Student: A cysteine in a proline-rich loop stands out at this site on the MIP18 family-like domain-containing protein from Hippea. The binder is an antibody Fv, numbered sequentially along each chain.

Target: MITKDVILDKLKEIYEPCAPIIDIVRMGMIEDIEIEDNNVKVFLILTTPNCPAKFKMIKTVEGKLREMDGIGNVEVIVLDKKWSPDKLSEEDKRRLGFI

Starting Fv: VH: QVQLPESGPRLVKPSETLSLTCSVSGESESIDDALLTWIRQHPGKGLEWIGNILYKGITAYSPSLKTRLTISIDTSKNQFYLRLNSATAADTAVYYCARNRNRDNPELDVDEPEVVWGQGTTVTVSS VL: DIVMTQSPLSLPVTPGEPASISCRSSQSSPADDDVYMLDWYLQKPGQSPQLLIYLVSIRYSGVPDRFSGSGSGTYFTLKISRVEAEDVGVYYCMQRLFLRYTFGQGTKVEIK

The two are predicted to dock like this:
Amino acid sequence: MITKDVILDKLKEIYEPCAPIIDIVRMGMIEDIEIEDNNVKVFLILTTPNCPAKFKMIKTVEGKLREMDGIGNVEVIVLDKKWSPDKLSEEDKRRLGFI
Amino acid sequence: QVQLPESGPRLVKPSETLSLTCSVSGESESIDDALLTWIRQHPGKGLEWIGNILYKGITAYSPSLKTRLTISIDTSKNQFYLRLNSATAADTAVYYCARNRNRDNPELDVDEPEVVWGQGTTVTVSS
Amino acid sequence: DIVMTQSPLSLPVTPGEPASISCRSSQSSPADDDVYMLDWYLQKPGQSPQLLIYLVSIRYSGVPDRFSGSGSGTYFTLKISRVEAEDVGVYYCMQRLFLRYTFGQGTKVEIK
């Protein structure tokens, strides 16, 4: 059964290209996940406007989810919302140079 | 097109604060969608990253300068600032500002960066 | 802290001949090793630096195809297939981890 937690666990395999030591879930890039009849929408916040590899990451998200057993349609929706470091752990803030 | 003049006092006395302004002018009206950078270059030496600032004051600083360094932004003026406290002769350098943001490239799976550097301003720290 | 080490630091060249500059990072990126935020810049005499290569191997718009970049892990290379007089200056690699930048020491390329 496709659940929000199963989707999140899969998304933890995907890393932010500009910070390739922290997965996109830990980065706080997943705003929401909607599931209807195994169809999945992922609402994504991009971290910075200057990361040149964002389209590669979006394609990776789509590909990773589409390979899941029982998955229906997959849609990634990029939000016009600014990313914030507030969801980062203290350890991750240090690794990225915030503290 | 887009220009990033650096401005501020060219001579700074030891123990005083080194303060610079980068003014972003040209086609773009806002700097809150870009990564903004201060870099310096000591006489005869290579490039040294000072720090970055992203919108809403999200900053990262060089560890060697962090305790003396403040970078700030005023998006209404399209300016960002460098303050380096307790200046010494070792801070004598050419100071550059730079702006980096993405430019869509429909032919590639990646964005192309749009990187613009200022022309640099020399700051001398001397009595 | 990441340390970027370039070699050689000085590279005298004869126009028309190839040149190669290496850059070593003190840290390897984790996971998805084929994506590195590694750029190359050229600072010509009396000028501000200019971007040549980004994401290890992608030429910036307007950069001649005699410039190429490669590498992975901790070791990266910039090559000039045939050096021209206008290619003199100091070349820098730069690696970023999100908002943190680290420049190499620079490689001075000059005509001998």

What is the evidence?

Tutor: All structures and binding effects here are computed, not measured. Each trial mutates the running best and is compared with it.

Student: Is heavy-chain Asp111Ala/light-chain Asp33Tyr predicted to reduce binding?

Tutor: No, to increase it, so both mutations carry forward. Light-chain Asp33 has no steady contact, whereas tyrosine lies against target Tyr15 and Pro17 and hydrogen-bonds to the Tyr15 backbone. Heavy-chain Ala111 gives up a salt bridge to target Lys54 but keeps its backbone bond to Pro52. The new aromatic contact may outweigh that loss.

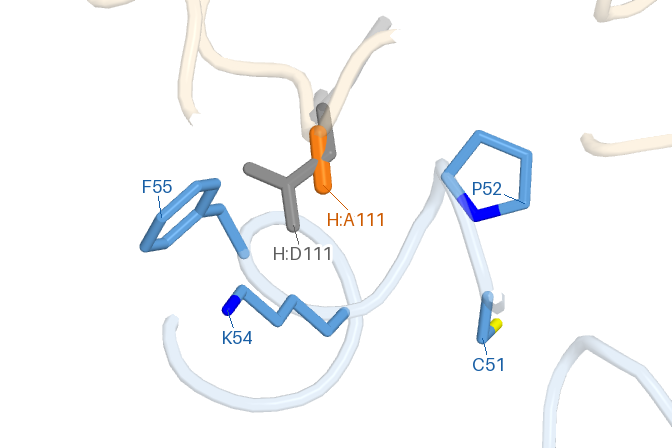
Heavy-chain Asp111Ala near target Pro52, Lys54 and Phe55, with the old side chain gray, the new one orange and the target blue. These views use one predicted model apiece and draw its polar contacts as dashes; the text counts only contacts that most of the models share.

Student: Is heavy-chain Arg101Thr/light-chain Phe98Leu expected to enhance or reduce affinity?

Tutor: Expected to enhance it, and both are kept. Heavy-chain Thr101 grazes target Asn50, where arginine holds nothing steadily. Light-chain Leu98 retains the backbone bond to target Cys18 and contact with Trp83, Leu96 and Phe98, but reaches fewer residues than phenylalanine. These contacts don't explain the gain.

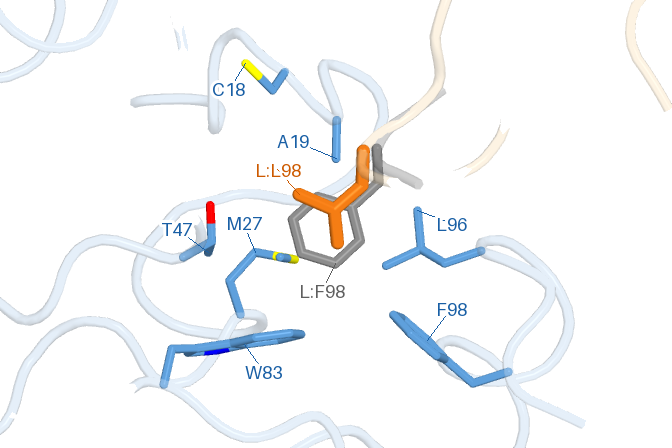
Light-chain Phe98Leu among target Cys18, Met27, Trp83, Leu96 and Phe98.

Student: Is predicted binding lower or higher after heavy-chain Tyr55Arg/light-chain Leu98Gln?

Tutor: Much lower. Heavy-chain Arg55 bonds to the target Trp83 backbone, but loses tyrosine's contact with Pro49 and puts positive charge beside Lys82. Light-chain Gln98 brings a polar amide into a hydrophobic patch and loses target Trp83 and Phe98. Either mismatch could be responsible.

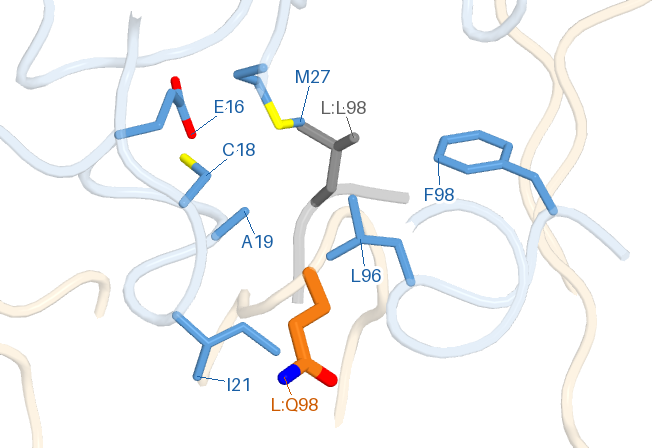
Light-chain Leu98Gln near target Cys18, Ala19, Leu96 and Phe98.

Student: Is heavy-chain Ala60Val/light-chain Arg100Leu likely to hurt the interaction?

Tutor: No, it should help, and both join the running best. Heavy-chain Val60 reaches target Gly97 and Phe98, which alanine doesn't. Light-chain Leu100 keeps arginine's contact with target Gly97 and adds Leu96. Heavy-chain Lys66 also gains a bond to the target Ile99 backbone. Nonpolar side chains seem to suit this greasy tail.

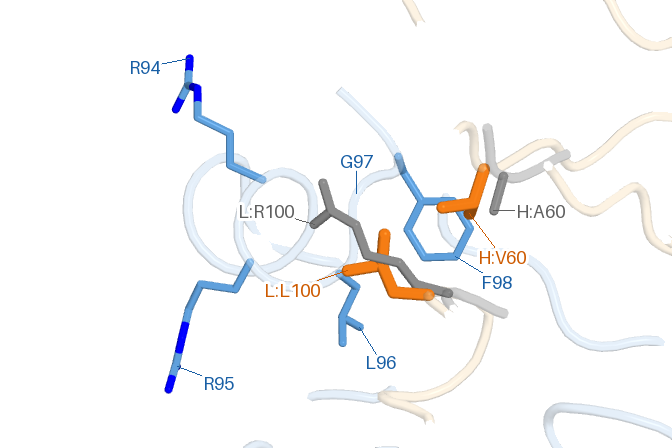
Light-chain Arg100Leu and heavy-chain Ala60Val beside target Leu96, Gly97 and Phe98.

Student: Should heavy-chain Tyr55Asn/light-chain Arg96Pro go into affinity maturation?

Tutor: No; it is predicted to undermine binding. Heavy-chain Asn55, like arginine there, bonds to the target Trp83 backbone but loses Pro49, suggesting that the ring matters. Light-chain Arg96 hydrogen-bonds to both the side chain and backbone of target Asn50, while proline only brushes Cys18.

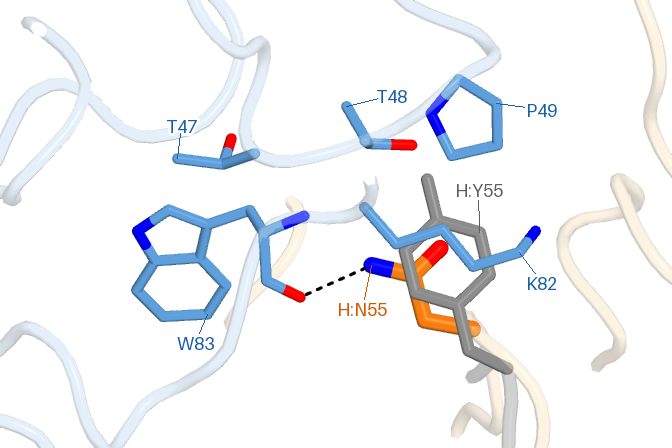
Heavy-chain Tyr55Asn near target Pro49, Lys82 and Trp83.

Student: What's the modelled binding outcome of light-chain Leu97Met/Leu99Arg?

Tutor: A large reduction. Met97 trades leucine's contacts with target Ala19, Ile21 and Leu96 for Pro20 alone. Arg99 still meets target Phe98, but brings charge to a nonpolar surface. Between them, light-chain Leu98 loses target Thr48 and Trp83, so the loop probably sits less snugly.

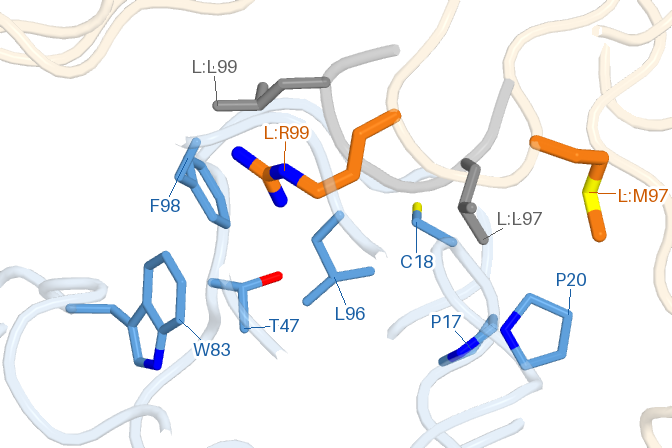
Light-chain Leu97Met/Leu99Arg near target Pro20, Trp83, Leu96 and Phe98.

Student: Does heavy-chain Tyr61Asn/light-chain Tyr33Glu reduce predicted binding?

Tutor: Yes, it does. Neither residue at heavy-chain 61 makes steady target contact. Light-chain Glu33 only skims target Glu13 and Tyr15, giving up tyrosine's backbone bond to Tyr15 and its contacts with Pro17 and Thr60. That fits a preference for a ring over an acid here, though an indirect heavy-chain effect is possible.

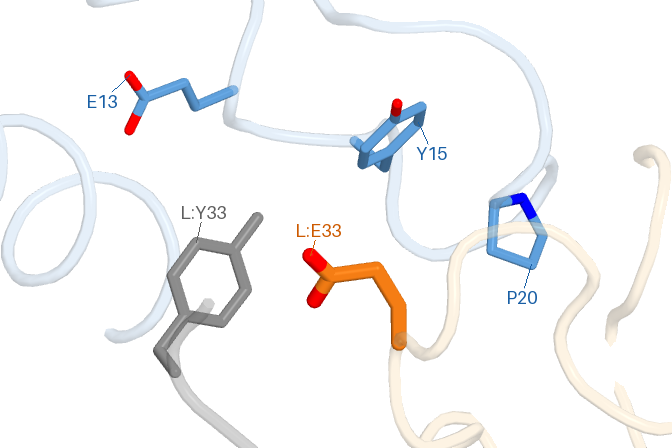
Light-chain Tyr33Glu near target Glu13, Tyr15 and Pro20, with the old binder laid onto the new pose.

Student: Should I expect light-chain Leu55Glu/Leu99Ile to enhance or reduce affinity?

Tutor: Expect a sharp reduction. Glu55 forms a salt bridge with target Lys56 but leaves Pro52, which heavy-chain Pro113 also loses. Light-chain Ile99 still touches target Phe98. An exposed ion pair may be poor payment for uncovering the proline, although isoleucine's branching could also contribute.

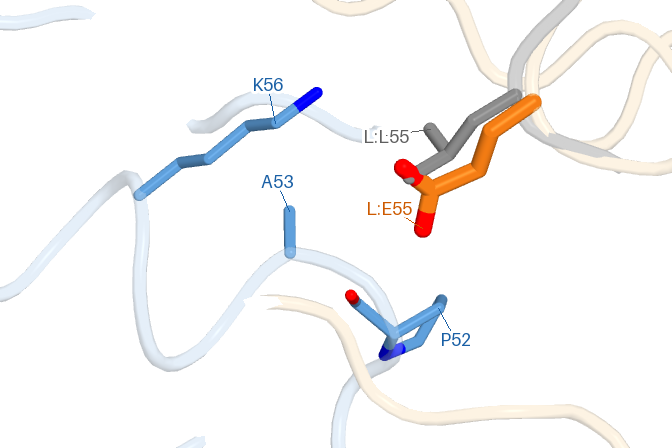
Light-chain Leu55Glu near target Pro52, Ala53 and Lys56.

Student: Is modelled binding lower or higher after light-chain Asp32Leu/Tyr101Phe?

Tutor: Lower. Leu32 settles against target Tyr15, which aspartate only brushes. Phe101 lacks the hydroxyl that bonds to target Asn50 and makes no steady contact. Losing that bond is a plausible cost, but the pair doesn't isolate it.

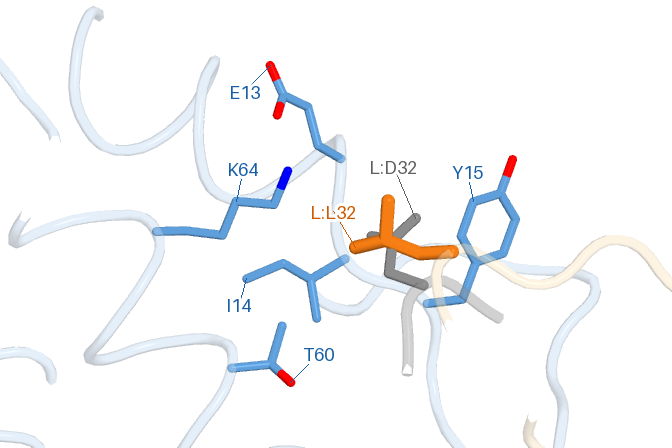
Light-chain Asp32Leu near target Glu13, Ile14 and Tyr15.

Student: Is heavy-chain Ala34Pro/Thr59Gly likely to harm the interaction?

Tutor: Yes, probably badly. Both positions are marginal: 34 shifts from grazing target Pro49 to grazing Asn50, and 59 stays at the edge of Phe98. Heavy-chain Asn100 and light-chain Tyr101 both lose target Asn50. Proline restricts a backbone and glycine loosens it, so altered loop shapes may be the cause.

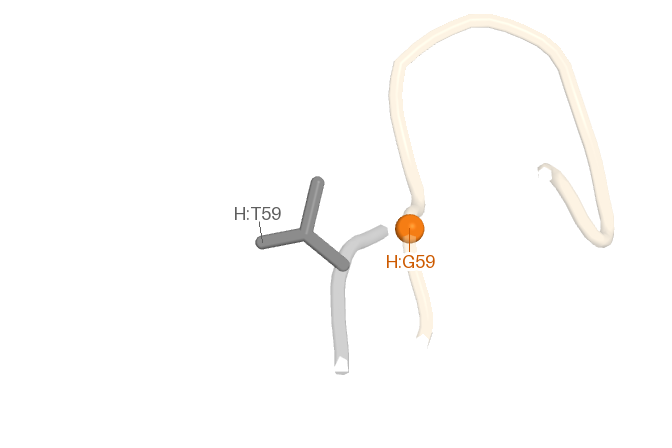
Heavy-chain Thr59Gly, with no target residue close enough to be drawn.

Student: Does light-chain Leu98Phe/Tyr101Trp belong in affinity maturation?

Tutor: It's optional; predicted binding seems unaffected, and the running best stays. Phenylalanine keeps leucine's contacts and extends to target Met27 and Thr47. Light-chain Trp101 loses the hydrogen bond to target Asn50 and hardly touches it. The effects may cancel, or both may be small.

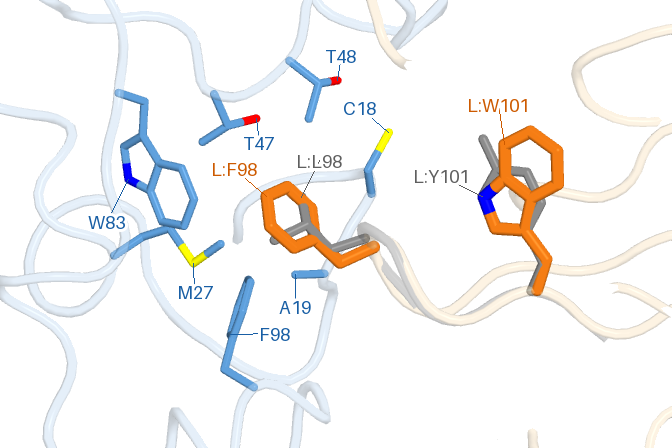
Light-chain Leu98Phe/Tyr101Trp near target Cys18, Met27, Thr47 and Trp83.

Student: What's the predicted binding outcome of heavy-chain Asp33Glu/Leu35Tyr?

Tutor: A steep reduction. Glu33 preserves the salt bridge to target Lys82. Tyr35 rests on target Thr48, whereas leucine rests on Asn50, and heavy-chain Leu54 loses target Pro49. The bulkier ring may crowd this loop.

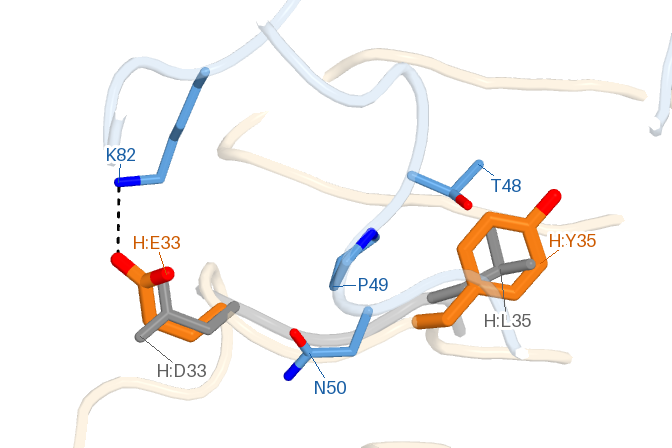
Heavy-chain Asp33Glu/Leu35Tyr near target Thr48, Pro49, Asn50 and Lys82.

Student: Is light-chain Arg96Tyr/Leu98Phe predicted to reduce binding?

Tutor: No, binding should hold, though the running best is unchanged. Tyr96 exchanges arginine's bonds with target Asn50 for contact with Cys18, and the phenylalanine again reaches Met27 and Thr47. Those bonds therefore seem dispensable in this combination, perhaps because aromatic packing compensates.

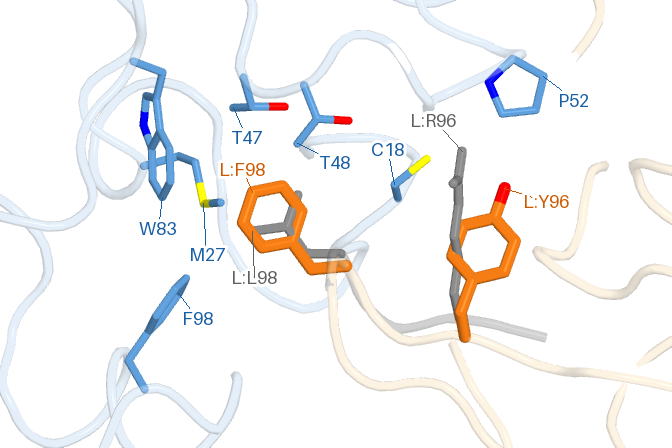
Light-chain Arg96Tyr/Leu98Phe near target Cys18, Met27, Thr47 and Trp83.

Student: Is heavy-chain Ile58Phe/Val60Asn expected to be affinity-enhancing or affinity-reducing?

Tutor: Expected to be strongly reducing. Heavy-chain Phe58 keeps target Pro85 but loses Phe98, and Asn60 lets go of both Gly97 and Phe98. Heavy-chain Lys66 also loses its bond to target Ile99. Releasing the target's hydrophobic tail is the likely cost.

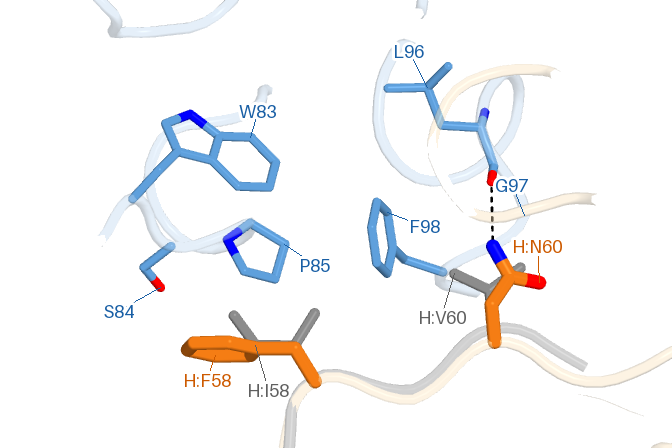
Heavy-chain Ile58Phe/Val60Asn near target Pro85, Gly97 and Phe98.

Student: Is computed binding lower or higher after light-chain Asp32Glu/Leu97Ile?

Tutor: Neither; it is essentially the same, so these aren't kept. Position 32 remains acidic and peripheral, beside target Tyr15. Light-chain Ile97 holds target Ala19 but loses Ile21 and Leu96, so leucine's wider reach appears unnecessary.

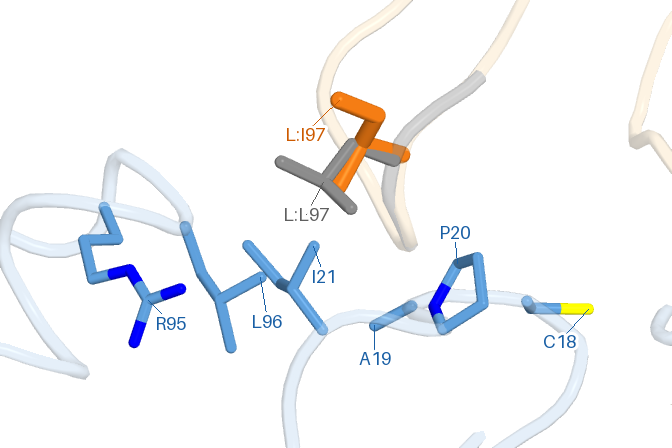
Light-chain Leu97Ile near target Ala19, Ile21 and Leu96.

Student: Is heavy-chain Val110Ile/light-chain Arg96Leu likely to hurt binding?

Tutor: Yes, it likely does. Heavy-chain 110 only skims the target near Phe55 either way. Light-chain Leu96 swaps the bonds to target Asn50 for contact with Cys18. Tyrosine makes the same swap with no predicted penalty, so either ring size or the accompanying mutations may account for the difference.

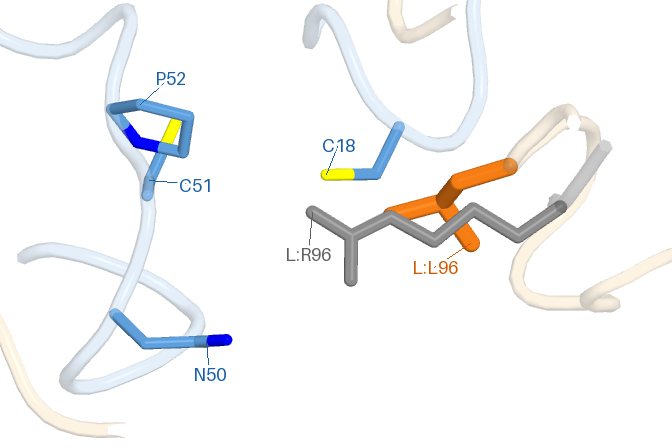
Light-chain Arg96Leu near target Cys18, Asn50, Cys51 and Pro52.

Student: Which design is best overall?

Tutor: The one from the fourth trial, with heavy-chain Ala60Val/Arg101Thr/Asp111Ala and light-chain Asp33Tyr/Phe98Leu/Arg100Leu. It is predicted to bind far better than the start, with a confidently modelled interface.

Final Fv: VH: QVQLPESGPRLVKPSETLSLTCSVSGESESIDDALLTWIRQHPGKGLEWIGNILYKGITVYSPSLKTRLTISIDTSKNQFYLRLNSATAADTAVYYCARNTNRDNPELDVAEPEVVWGQGTTVTVSS VL: DIVMTQSPLSLPVTPGEPASISCRSSQSSPADYDVYMLDWYLQKPGQSPQLLIYLVSIRYSGVPDRFSGSGSGTYFTLKISRVEAEDVGVYYCMQRLLLLYTFGQGTKVEIK

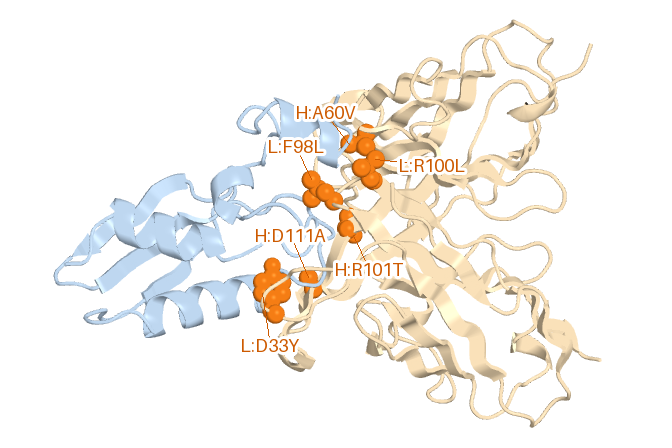
The final complex, with the target pale blue, the binder pale orange and side chains that differ from the start as orange spheres.

Student: What does this target want from a binder?

Tutor: Mutations come in pairs, so single-position preferences are inferences. The predictions favor hydrophobic cover over target Trp83, Leu96, Gly97 and Phe98. That means leucine or phenylalanine at light-chain 98, backbone-bonded to target Cys18, with leucine or isoleucine at 97 and leucines at 99 and 100, joined by heavy-chain Ile58 and Val60.

They also favor light-chain Tyr33 against target Tyr15 and Pro17, heavy-chain Tyr55 on target Pro49, and light-chain Leu55 on target Pro52. Around target Asn50, heavy-chain Leu35 and the hydrogen bonds of light-chain Arg96 and Tyr101 suit the site, though aromatic replacements at either light-chain position are tolerated alongside light-chain Phe98.

They argue against polar or charged side chains on the hydrophobic patch, positive charge beside target Lys82, trading cover of target Pro52 for a salt bridge, extra bulk at heavy-chain 35, and combining proline at heavy-chain 34 with glycine at 59.